A nanobody against Paramecium prefoldin subunit 4

The starting design was a nanobody (VHH) that sat with its CDR loops against a helical surface of Paramecium prefoldin subunit 4. All structures and changes in binding described here came from computation, not from measurement.

Target sequence: MKFTSTDNIEVDRQDQQKINSFSRFNLQYHELIRLNQARKDELTRLSDGKDEMELMEDDEKIPYKFGDSFVRVSVEKARTLIDEQVVQIKKQFEEDTKKIEETLKQMNNLKAKLYAKFGSQINLDDE

Starting design: QVQLQESGGGLVQAGGSLRLSCAASGNISSILKMGWYRQAPGKEREFVAAITVVDITHYADSVKGRFTISRDNAKNTVYLQMNSLKPEDTAVYYCASNFGSYWGQGTQVTVSS

Folding the sequences together gives this model.
Amino acid sequence: MKFTSTDNIEVDRQDQQKINSFSRFNLQYHELIRLNQARKDELTRLSDGKDEMELMEDDEKIPYKFGDSFVRVSVEKARTLIDEQVVQIKKQFEEDTKKIEETLKQMNNLKAKLYAKFGSQINLDDE
Amino acid sequence: QVQLQESGGGLVQAGGSLRLSCAASGNISSILKMGWYRQAPGKEREFVAAITVVDITHYADSVKGRFTISRDNAKNTVYLQMNSLKPEDTAVYYCASNFGSYWGQGTQVTVSS
Repeated sequence: MKFTSTDNIEVDRQDQQKINSFSRFNLQYHELIRLNQARKDELTRLSDGKDEMELMEDDEKIPYKFGDSFVRVSVEKARTLIDEQVVQIKKQFEEDTKKIEETLKQMNNLKAKLYAKFGSQINLDDE
Repeated sequence: QVQLQESGGGLVQAGGSLRLSCAASGNISSILKMGWYRQAPGKEREFVAAITVVDITHYADSVKGRFTISRDNAKNTVYLQMNSLKPEDTAVYYCASNFGSYWGQGTQVTVSS
């Protein structure tokens, strides 16, 4: 959030509240983007893992990561666990994509109001 | 930074079909969503369709049932299959990524009656 060095228009309490809300939404937007980027990467890793298991026997035992530990499970169980993880990650991705869209709508609404009052004397663009 | 390149536009008769392509390059790992917007002469740019990297799709009401968006992850390309085209679909079609952060140059679609 930036104002020019010379400010001819008074910033009132409601303006300050809009500026503060925009700043909070902007931080939320970037955090949600970061989380979904990490989820995209995890989905790729899980897909690669399933591909590597395609030539293995169903009853073969492999190490599977639970938190910071490994537990030996059958390939069949590992595929099931991966499928369950994929479903949960996609659900979280969907939920946070909706939050990104709502957050952008709120930011655009506030941006329109602040630019209407302050014009070129405020810069709300993300750099 | 993401660069988007549209292709596949052209002239087609009403009732016909076209397939638009949008190839992404640059920082493609940052892309979570790609989509299509269109702008007819004298009108504001409007949303058409979007797809996420987890294959969630959204469509404008005016194109539901006629247009299909899909993606090819290996080619970093998104497609818009446009069927049952109408003269009102005439517009420049723009590819966009990440909720409008990056835009392509646009490709003209003209539907003759």

Residues are numbered sequentially along each chain, not by an antibody scheme. The backbone of the binder's CDR1 hydrogen-bonded to target Q37 and K40, CDR2 gathered around target F93, and F99 of CDR3 lay against target I33, T97, I100, E101 and L104. Each mutant was made by swapping binder residues in the current lead, the best design so far.

The first mutant was L32F+F99L. In CDR1, L32 had touched target I33, N36, Q37 and F93, while F99 had covered the patch around target I100. The pair was predicted to diminish binding and was set aside. The binder shifted: F32 met target I33, T97 and I100, L99 kept only target E101, and CDR1 lost backbone hydrogen bonds. Leucine may have been too small to replace the ring at 99, though either swap could have contributed.

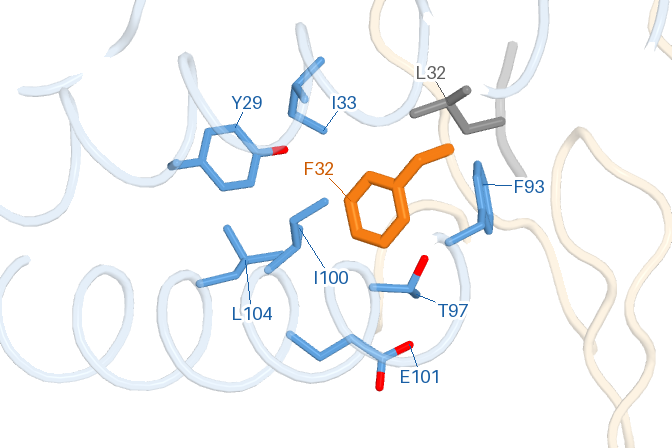
L32F is shown with the old side chain gray, the new one orange, and target residues including I33, T97 and I100 blue. In every panel, a dashed line is a polar contact in that particular model; only those that persist from model to model count as bonds in the text.

L32R+V53E changed the same leucine along with V53 of CDR2, which had rested on target K40 and F93. Computed binding went down sharply. No reliable pose emerged, plausibly because charged groups are costly to remove from water and both were placed at packing positions.

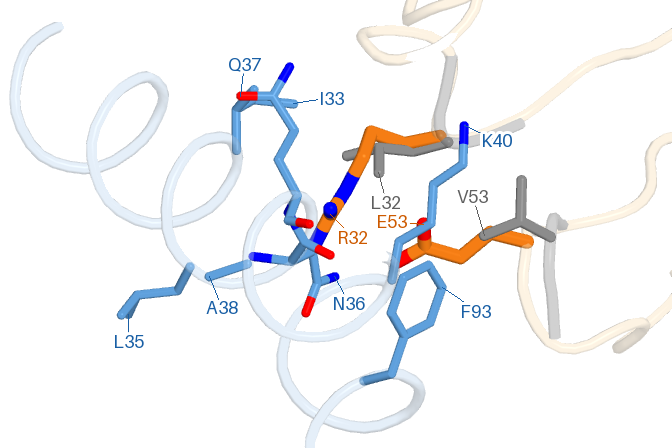
L32R+V53E is overlaid on the earlier design's pose, near target I33, Q37, K40 and F93.

L32E altered only the leucine lying between target I33 and F93. This mutant was a far poorer predicted binder and could not be placed with confidence. A single swap here was thus enough to unsettle the model, probably because a carboxylate had little to gain among those nonpolar side chains.

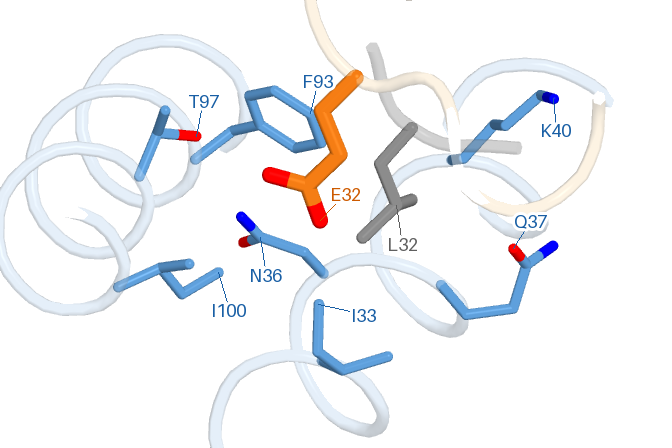
L32E is shown with target I33, N36, Q37 and F93.

In S29N, the CDR1 serine being replaced had bonded to target K40 through its backbone. Computed binding was about the same, and the current lead stayed. N29 kept that bond, as might be expected of a contact that needs no particular side chain. Binder I28 and S30 lost their backbone bonds at no evident cost.

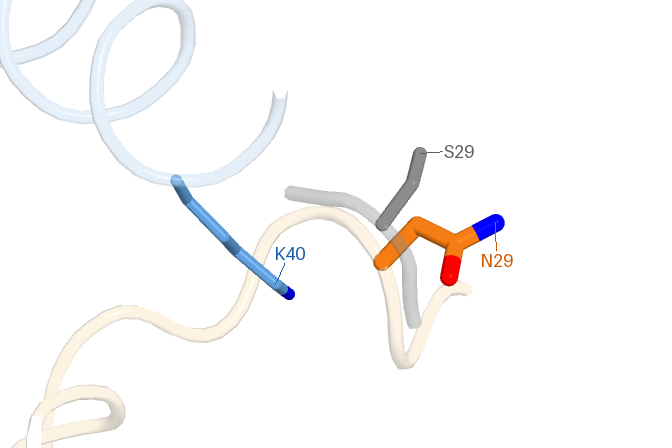
S29N appears beside target K40.

S101T added a methyl group to a CDR3 serine that had only grazed target Y29. The swap was computed to be neutral and was not kept. Threonine made the same faint contact, so the methyl apparently found nothing useful to cover.

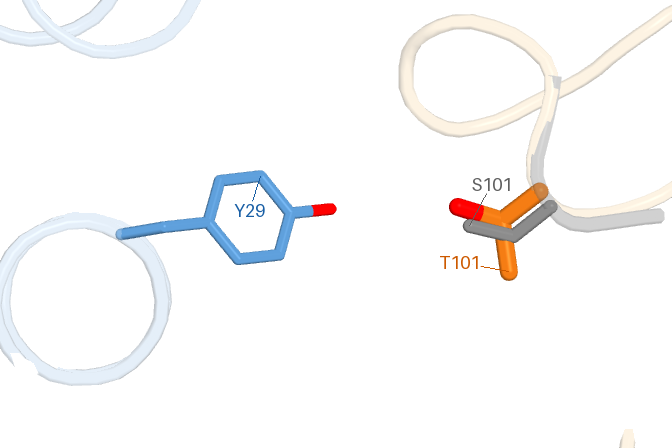
S101T appears beside target Y29.

V53L+S101A lengthened the valine on target K40 and F93 and trimmed the serine near target Y29. Together they were expected to hurt binding severely. With no dependable pose, contacts could not explain why. Since serine had contributed so little contact, a poor fit of leucine at 53 seemed likelier, but the swaps were not separated.

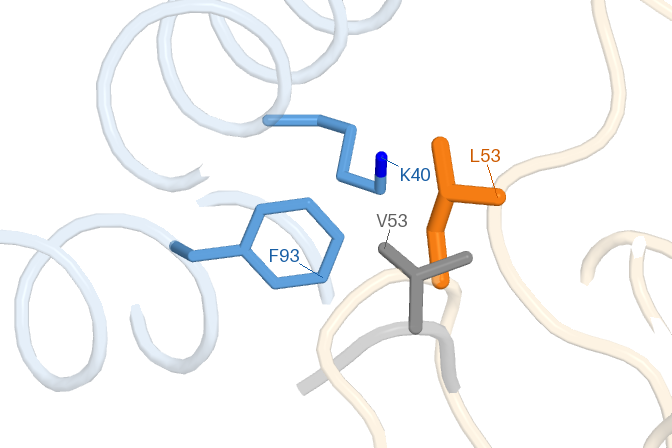
V53L is shown with target K40 and F93.

I28L rearranged the side chain of a CDR1 residue whose backbone had bonded to target K40. Predicted binding hardly moved, so isoleucine stayed. The bond persisted with leucine, suggesting that the main chain did the work here.

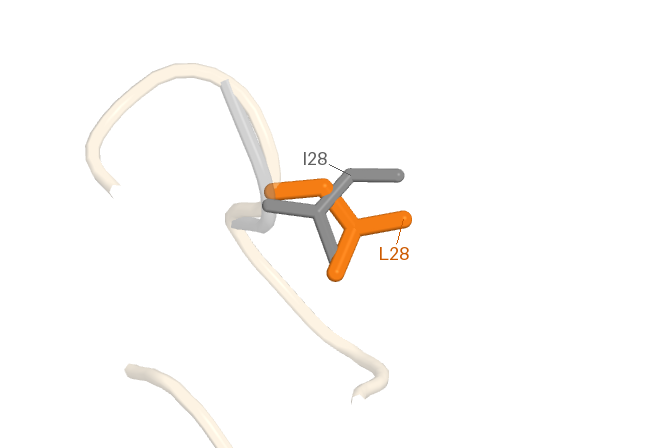
I28L is shown with no target residue near enough to draw.

T52H put an imidazole ring in place of the CDR2 threonine that had leaned on target F93. It was computed to be strongly unfavorable, and the binding pose became uncertain. The larger, flat ring may not have fitted the space that threonine occupied.

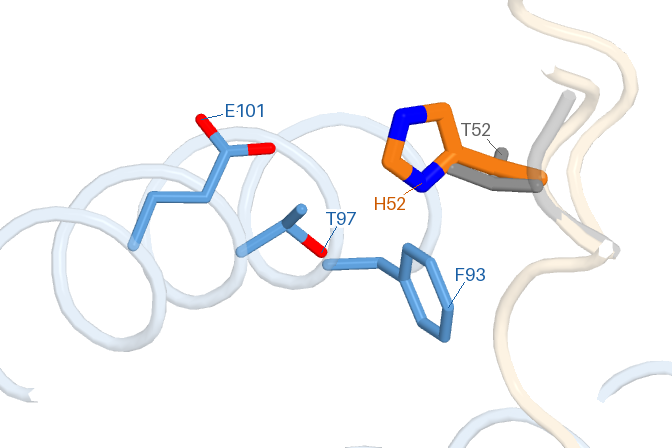
T52H is shown with target F93, T97 and E101.

L32S+I56V shortened both the leucine between target I33 and F93 and a CDR2 isoleucine that had touched target E94. The result was a much poorer predicted binder, with no trustworthy placement. Both swaps removed nonpolar surface, a likely cause, although their shares were unknown.

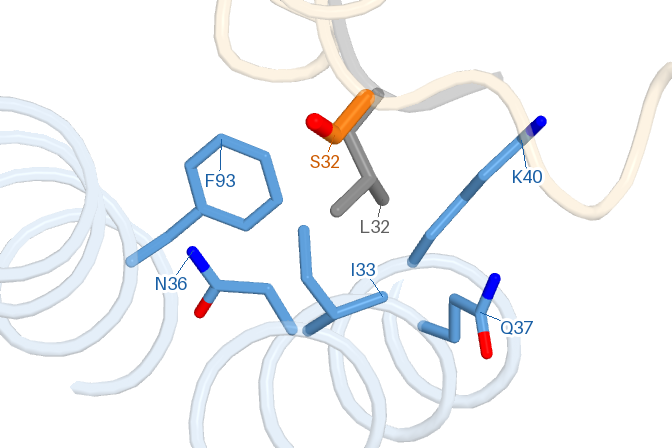
L32S is overlaid on the earlier design's pose, among target I33, N36, Q37 and F93.

L32I, still made on the starting design, moved the branch point of the side chain that had touched target I33, N36, Q37 and F93. It was predicted to boost binding, and this mutant became the current lead. The pose shifted, with I32 keeping target I33 and Q37 but trading N36 and F93 for T97 and I100. Binder residues 28 to 30 lost their earlier backbone bonds, S29 formed a new one to target Q37, and binder V54 reached target K40 and L43. Leucine and isoleucine match in size and are similarly hydrophobic, so shape probably let the binder seat differently, with effects extending into another loop.

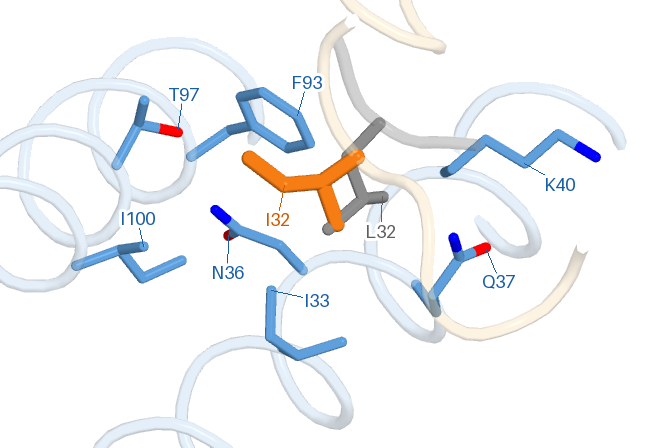
L32I is shown among target I33, Q37, F93, T97 and I100.

Y102H changed a CDR3 tyrosine that had made no lasting contact with the target. Computed binding held level, and the swap was dropped. Histidine made no lasting contact either, which likely explained the indifference.

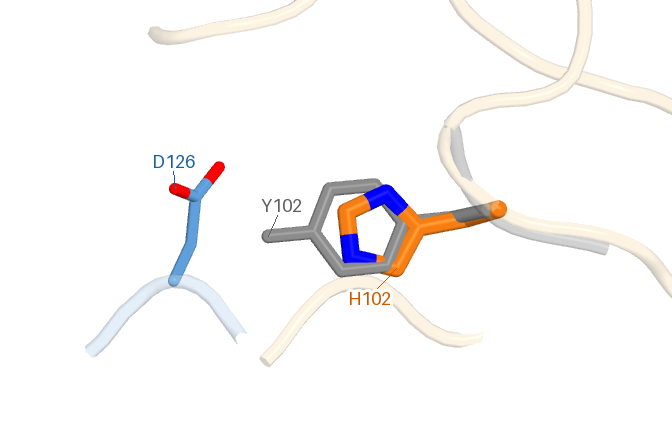
Y102H appears with target D126.

S29L+I32Y replaced the serine whose backbone now bonded to target Q37 and the isoleucine on target I33, Q37, T97 and I100. Computed binding went down steeply, and the model settled on no clear pose. Tyrosine may have been too bulky for a site sensitive even to branching, but a cost from L29 could not be excluded.

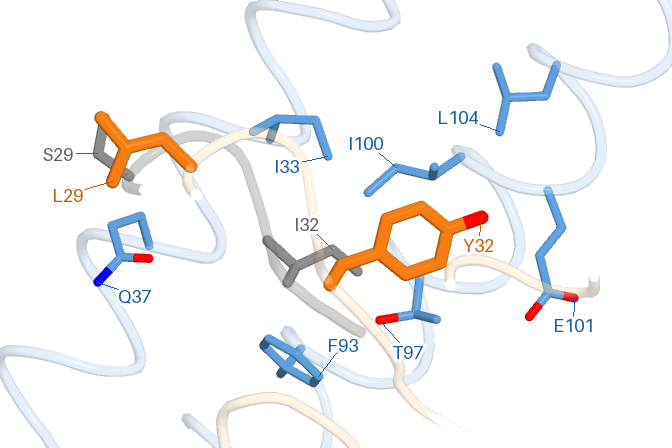
S29L+I32Y is shown with target I33, Q37, T97 and I100.

T52N offered an amide where threonine had touched target F93. The swap was predicted to diminish binding greatly. Yet N52 still touched F93 and even added a hydrogen bond to target E94, while binder I32 lost target T97. These contacts hardly accounted for so large a drop. A new hydrogen bond need not repay the cost of shedding water, and the histidine and asparagine results together suggested a preference for threonine's compact, branched shape.

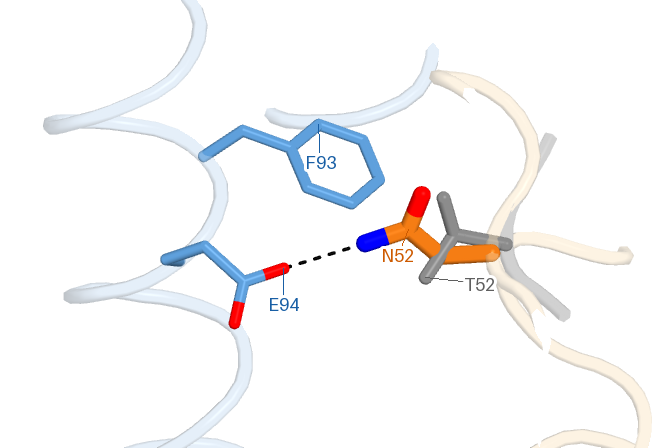
T52N appears beside target F93 and E94.

V54I+Y102V enlarged the CDR2 valine on target K40, L43 and F93 and shrank the tyrosine that had no steady partner. The combination was computed to be favorable, and both swaps joined L32I in the current lead. I54 kept valine's contacts and also reached target K90, binder S101 settled against target L104, and V102 remained without a steady contact. Isoleucine's extra carbon plausibly improved packing along the lysine's hydrocarbon stem, but neither swap was tested alone.

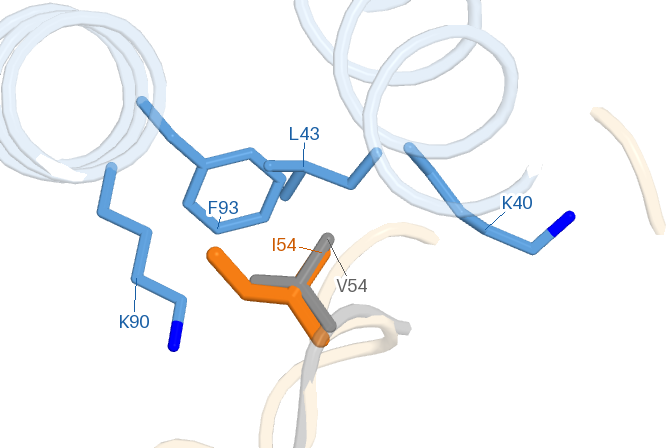
V54I is shown among target K40, L43, K90 and F93.

S29D+I32L put a charge on the residue bonded through its backbone to target Q37, and restored leucine where isoleucine had touched target I33, Q37, T97 and I100. This mutant was a far poorer predicted binder. D29 kept its bond, but L32 gave up target T97 and I100 for N36. Hydrogen bonds present in the current lead also vanished, from binder I31 to target Q37 and from binder N98 to target Y29. Undoing the isoleucine fit probably mattered, and aspartate may have added to the loss.

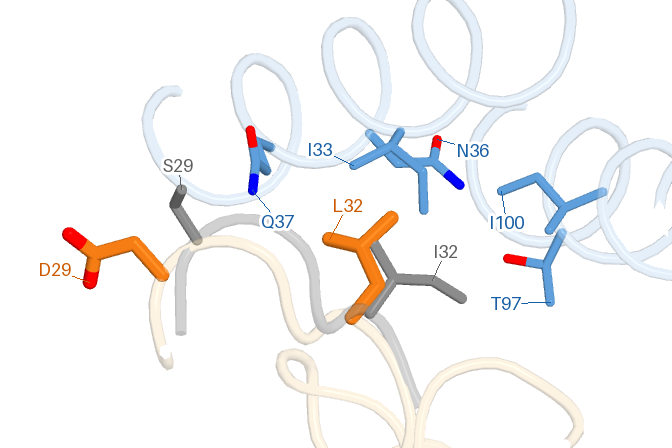
S29D+I32L is shown with target I33, N36, Q37, T97 and I100.

I31T placed a smaller, polar side chain on a CDR1 residue whose backbone had bonded to target Q37. It was expected to hurt binding and was not adopted. T31 only brushed Q37, so isoleucine may have helped hold the loop in position. A side chain can matter even when the contact belongs to the backbone.

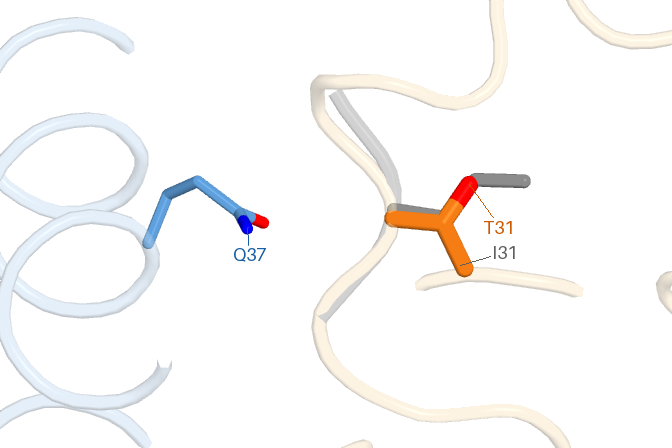
I31T appears beside target Q37.

The best design overall carried L32I+V54I+Y102V. It was a far better predicted binder than the starting design, and its interface was modelled with confidence.

Final design: QVQLQESGGGLVQAGGSLRLSCAASGNISSIIKMGWYRQAPGKEREFVAAITVIDITHYADSVKGRFTISRDNAKNTVYLQMNSLKPEDTAVYYCASNFGSVWGQGTQVTVSS

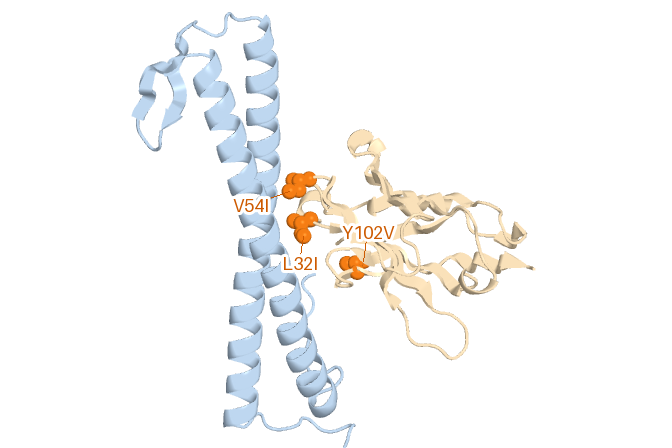
The final complex is shown with the target pale blue, the binder pale orange, and the side chains of L32I+V54I+Y102V as orange spheres.

For this target, the predictions favored closely fitted, mostly nonpolar side chains on the helical surface around I33, F93 and I100. Binder position 32 did best with isoleucine, reaching target T97 and I100. Around target F93, the preferred binder residues were the beta-branched T52, V53 and I54, the last supported only in combination with V102, while I56 lay nearby on target E94. The binder's aromatic F99 covered target T97, I100, E101 and L104, flanked by binder S101 on L104 and the hydrogen bond from binder N98 to target Y29. The backbone of binder S29 and I31 held target Q37, with isoleucine preferred over threonine at 31.

The predictions argued against glutamate at binder position 32, histidine or asparagine at 52 and, on the weaker evidence of paired swaps, arginine, serine or aromatic rings at 32, glutamate or leucine at 53, and leucine at 99. Mild single swaps at 28, 29, 101 and 102 made little computed difference. What the predictions rewarded was subtle adjustment of hydrophobic shape where the binder already met the target.